User: The target is an AAA family ATPase from Eubacteriales: MKNLLFICGPNGIGKTTICKEIMRKLPNSAYVDSDPCRLMNPFILDDETIPTIAKNISDLIINYIDCPVIETVIFSYGFHGKRREVFEIIMKVVSKRDFNFIPFLLTCSEEENIKRMDMDNRSPERKQRAIKESRKAFDDIPYPEIDITDFSASEAAENIINKAGLSI

The starting design is a 79-residue minibinder: MSRALRRLITYYRWNVVQPTYKSWGEYKKYQEEFKRLVKLADKLSDEELAKVVKEFEEKGVSLEEAVKKLEELVKAKSS

Where do they meet?

Reply: The site spans a target helix bearing R84, F87, E88, M91 and S95, a strand containing F101 and P103, and the stretch from F138 to E145, where acidic residues flank a largely nonpolar loop. All structures and binding effects here are computed predictions, not measurements.

User: Does the binder mutation F34->Y strengthen its hold on the target?

Reply: No, predicted binding gets weaker, so the start remains the working design. F34, in helix 2, rests against target D140, I141 and P142. Tyrosine adds only a hydroxyl, but the variant cannot be placed reliably, so contacts cannot explain the loss.

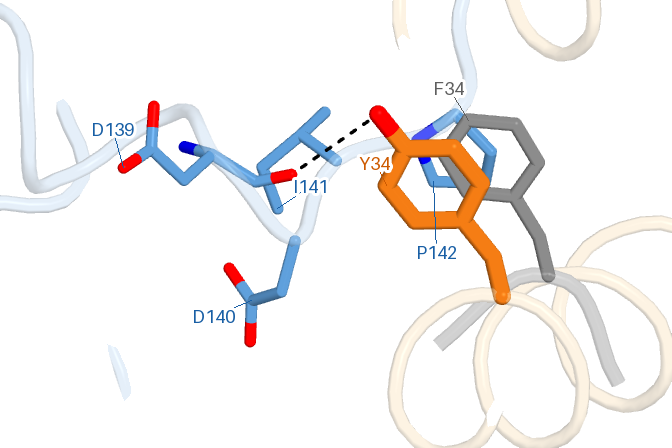
F34->Y beside target D139 to P142, with the old side chain gray, the new one orange and target residues blue. Dashes in these pictures mark polar contacts in a single prediction; only those that persist from model to model count as bonds in the text.

User: Do W14->N and Y27->M improve complementarity at the interface?

Reply: Yes, predicted binding improves greatly, and this becomes the working design. In helix 1, bulky W14 lies against target P144, E145, I146 and K163, whereas N14 hydrogen-bonds to the E145 backbone. In helix 2, M27 keeps the tyrosine's contacts with target F101, P103 and Y143. Binder R13 also reaches target L105. A small polar residue may suit the exposed strand backbone, but this round cannot separate the mutations.

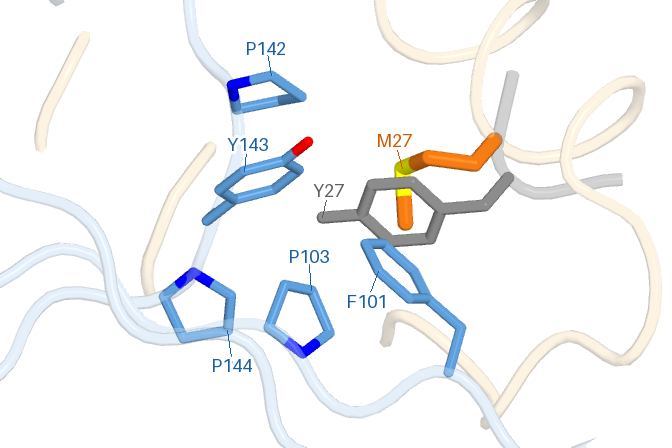
Y27->M near target F101, P103 and Y143.

User: Describe how a variant with M27->Y and Q31->E binds compared with the working design.

Reply: It is predicted to bind more tightly, and both mutations are kept. The restored Y27 touches target F101 and Y143, with P142 replacing P103. E31, also in helix 2, keeps the glutamine's contact with P142 and adds a salt bridge to target R84, though it sits near the like-charged E88. Binder V17 and Y21 gain packing, while T10 loses a hydrogen bond to target E145. Either mutation could account for the gain.

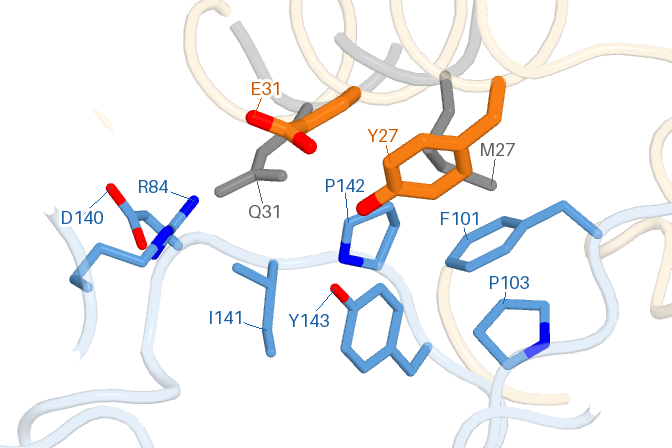
M27->Y and Q31->E with target R84, F101, P142 and Y143.

User: Does E31->V make this binder stickier?

Reply: No, it is modelled as far less sticky, so E31 stays. Valine still touches target P142 but cannot pair with R84, and binder V17, T20 and Y27 each lose a contact. This suggests that a longer, polar side chain suits this charged spot.

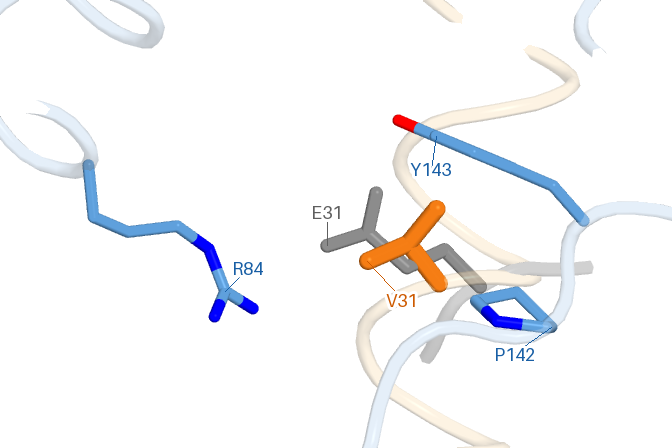
E31->V near target R84, P142 and Y143.

User: What outcome would you anticipate from Q18->P?

Reply: A predicted improvement, and P18 joins the working design. Neither residue at this loop position makes steady contact with the target. Nearby, binder T10 regains its hydrogen bond to target E145 and V17 shifts from target P144 to P142, while N14 and T20 each give up a contact. Proline restricts the backbone, so it may help indirectly by setting the loop's shape.

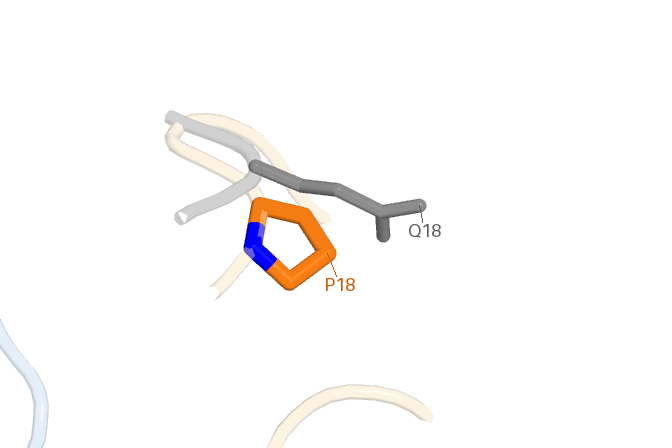
Q18->P, with no target residue close enough to be drawn.

User: With M1->F and F34->R, is the binder stronger or weaker than the working design?

Reply: Much weaker, by prediction, and neither is kept. At the binder's tip, M1 leans on target D139, which F1 only grazes. R34 hydrogen-bonds to the target D140 backbone but loses the ring's contact with I141. Arginine may cover this loop poorly despite the nearby acids, though either mutation could be responsible.

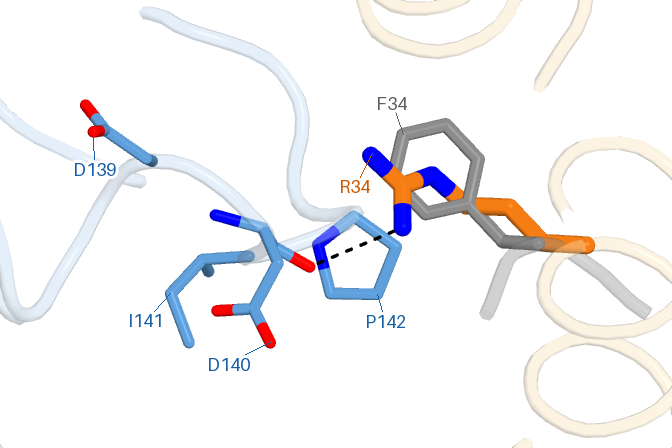
F34->R beside target D139 to P142.

User: Does K22->I strengthen the binder's grip?

Reply: No, computed binding gets much weaker, so K22 stays. This loop lysine only brushes target M1, F99 and N100. I22 forms a backbone hydrogen bond with target F101, but its neighbour Y21 leaves F101 and P103 for N100 and A164. The cost probably comes from rearranging the loop and displacing that ring.

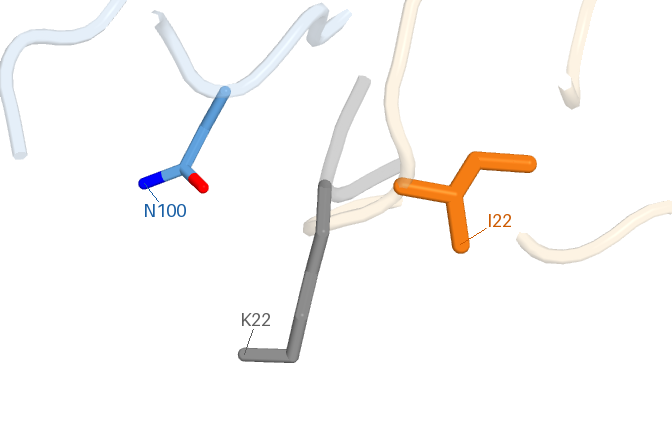
K22->I near target N100.

User: Do Y21->V and K35->Y improve the fit to the target?

Reply: No, predicted binding worsens sharply, and both are dropped. Y21 pairs its backbone with target F101 and lies against F101 and P103. V21 makes no lasting contact, and binder K22 takes over the backbone bond. In helix 2, Y35 keeps the lysine's contact with target D140 and removes a positive charge near R84. Losing Y21 looks the likelier cause, though it is not isolated.

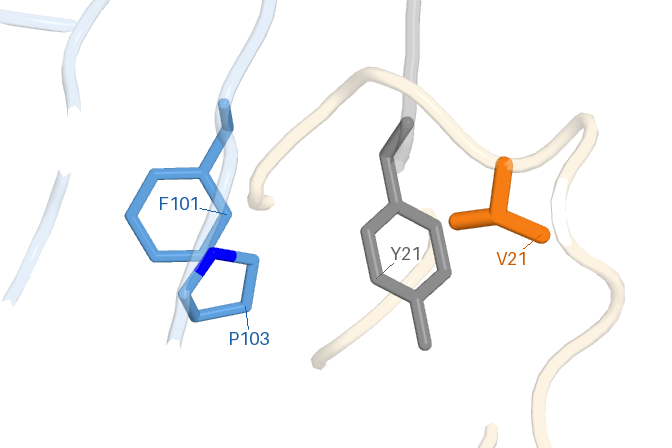
Y21->V beside target F101 and P103.

User: How does a variant with R13->I and W24->T compare with the working design?

Reply: It is expected to bind far more weakly and is set aside. R13, in helix 1, hydrogen-bonds to the backbone of target F138 and I141 and forms a salt bridge with E145. W24, in helix 2, nestles against target F87, M91, S95 and F101. Isoleucine lacks the charge and threonine the broad ring, but their contacts are unknown because no dependable binding pose emerges.

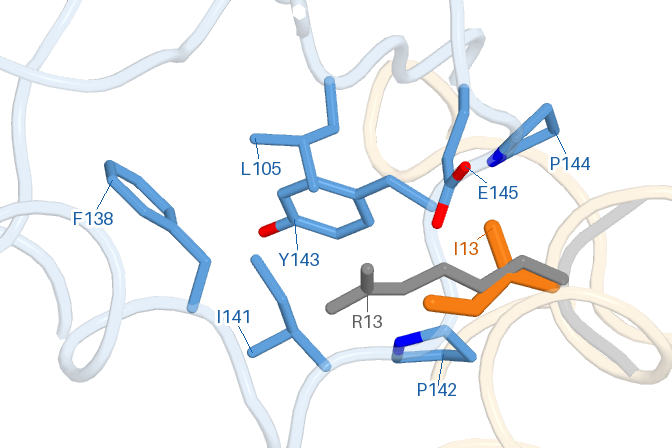
R13->I near target F138, I141 and E145, with the variant laid onto the earlier design's pose.

User: Does F34->W make the binder stickier?

Reply: No, it is predicted to be about equally sticky, so F34 stays. Tryptophan covers the same target residues, D140, I141 and P142, and adds hydrogen bonds to the D139 and I141 backbone. However, binder T10 lets go of target E145, and R13 of P142, which may offset those gains.

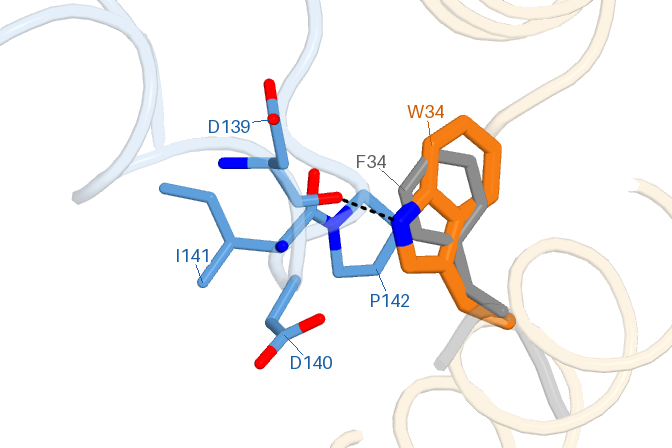
F34->W beside target D139 to P142.

User: What would you anticipate from R13->L with Y21->L?

Reply: A steep decline in predicted binding, leaving the working design unchanged. The variant has no trustworthy placement on the target. Leucine cannot reproduce the polar bonds of R13 to target F138, I141 and E145, and may replace the Y21 ring poorly against F101 and P103.

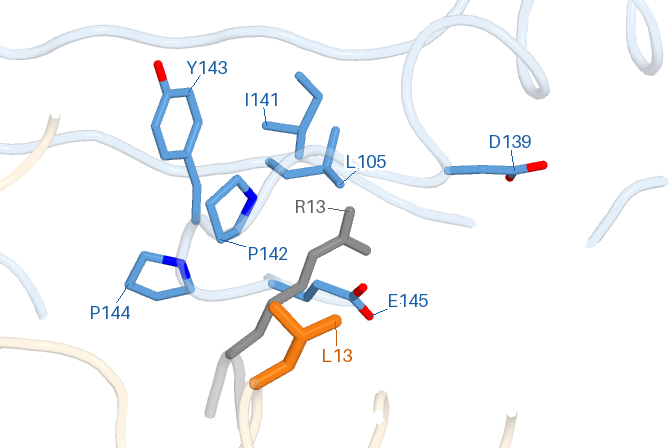
R13->L near target L105, I141 and E145.

User: Does R13->L with W24->K give a stronger binder or a weaker one?

Reply: A far weaker one in the predictions, so it is not kept. Again the pose is too uncertain to read. Plausibly, the binder suffers both from losing the arginine's bonds and from offering a charge to nonpolar target F87, M91 and F101.

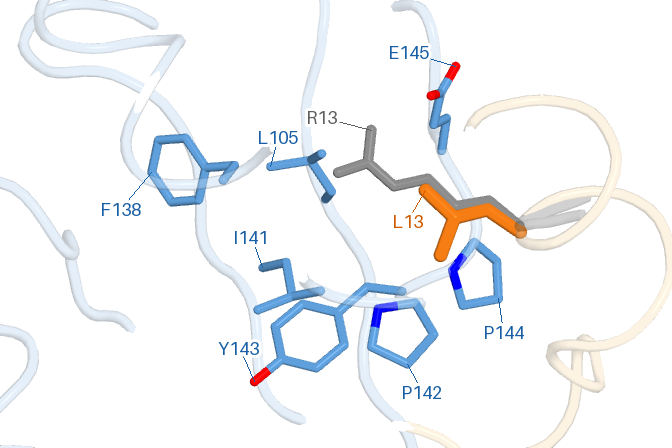
R13->L near target F138, I141 and E145, with the variant superimposed on the earlier design's pose.

User: Does R13->A alone strengthen the binder's hold?

Reply: No, modelled binding gets weaker, and R13 stays. Alanine still touches target P142 but loses the backbone hydrogen bonds, the E145 salt bridge and the contact with Y143. This round isolates the arginine, and suggests that its reach and polar tip matter.

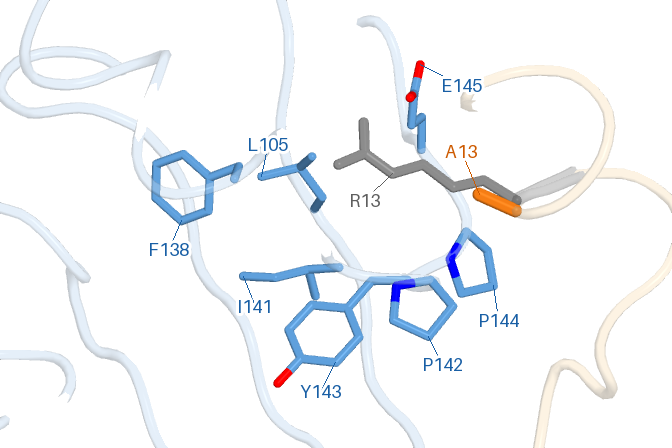
R13->A with target F138, I141, P142, Y143 and E145.

User: Do Y21->M and W24->F improve complementarity?

Reply: No, computed binding worsens greatly, and neither carries forward. M21 keeps the backbone bond to target F101 but loses the packing against F101 and P103. F24 still meets target F87, M91 and F101 but falls short of S95. Hydrophobicity alone seems insufficient at one or both positions.

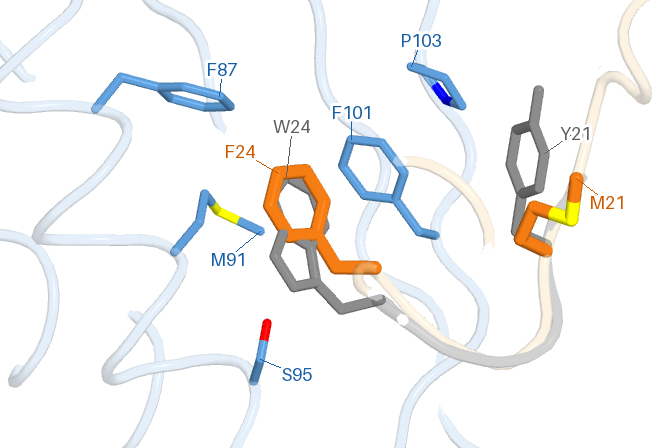
W24->F and Y21->M with target F87, M91, S95, F101 and P103.

User: Describe how the K68->E variant binds compared with the working design.

Reply: It is predicted to bind about as well, and K68 is retained. This helix 4 position has no steady target contact with either charge, which probably explains the indifference.

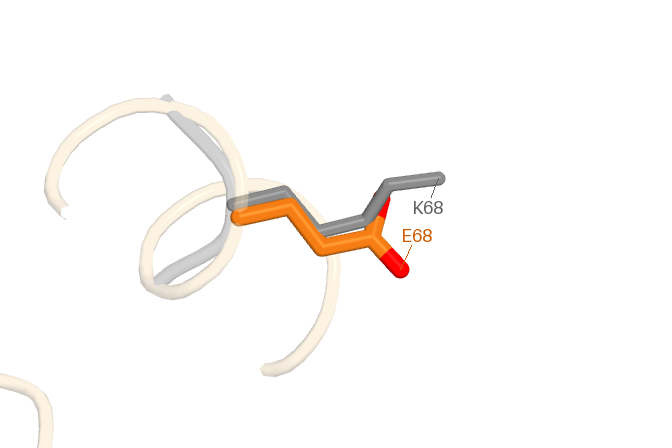
K68->E, with no target residue near enough to be shown.

User: Do W24->K and F34->Y make the binder stickier?

Reply: No, it is expected to be much less sticky, so both are discarded. K24 leaves the tryptophan's hydrophobic patch, bonding instead to the target K96 backbone and forming a salt bridge with D98. Binder S23 gains hydrogen bonds to target R97 and F99. These polar contacts apparently do not make up for the lost packing. Y34 retains the contacts of F34, but it is unfavorable alone in the first round and may contribute here.

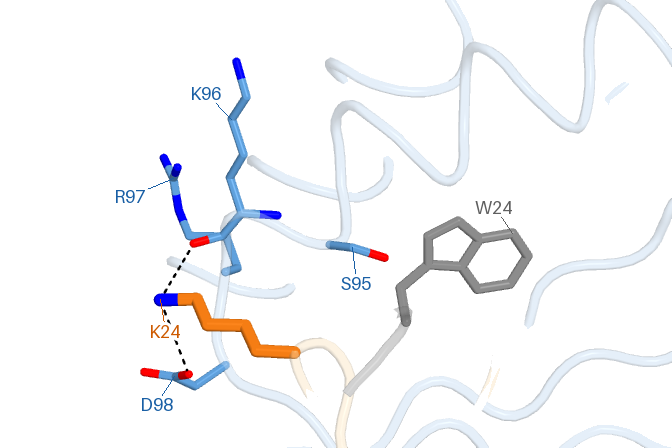
W24->K near target S95 to D98, with the old binder laid onto the new pose.

User: What outcome would you expect from F34->G?

Reply: A large predicted decline, so F34 remains. Glycine loses the packing against target D140, I141 and P142, and binder T10 loses its hold on target E145. The missing ring is the likely cause, and glycine may also loosen helix 2.

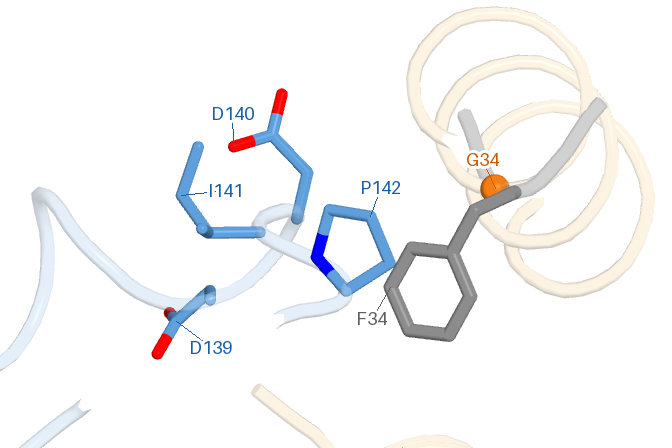
F34->G beside target D139 to P142.

User: Which design ranks best overall, and what does this target want from a binder?

Reply: The best carries W14->N, Q18->P and Q31->E, and is predicted to bind far better than the start, in a confidently modelled pose: MSRALRRLITYYRNNVVPPTYKSWGEYKKYEEEFKRLVKLADKLSDEELAKVVKEFEEKGVSLEEAVKKLEELVKAKSS

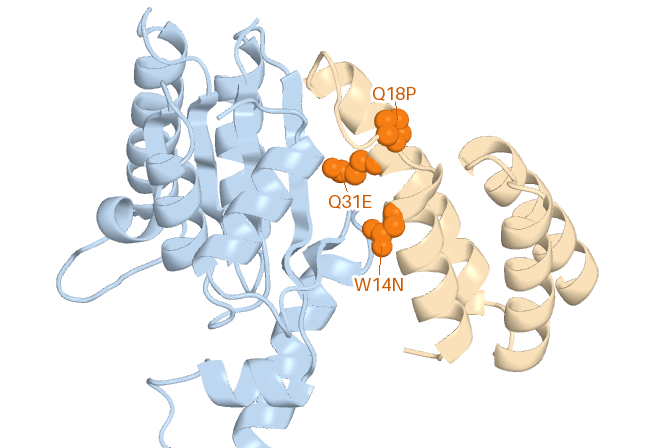
The final complex, with the target pale blue, the binder pale orange and side chains that differ from the start as orange spheres.

The predictions favor arginine at binder position 13, bonding to the target's F138 and I141 backbone and to E145. They also favor aromatic rings: Y21 against target F101 and P103, W24 on the patch around F87 and M91, and phenylalanine or tryptophan at 34 over D140 to P142. Y21 and W24 are only mutated alongside other positions, so their individual weight is less certain.

Glutamate is favored over valine at 31, although its salt bridge to target R84 does not persist in the final model. Proline is preferred at 18, and small, polar N14 fits beside the target E145 backbone, though its effect is not isolated. The predictions argue against shortening R13, putting tyrosine or glycine at 34, placing isoleucine at 22, or trading aromatic packing for new polar contacts.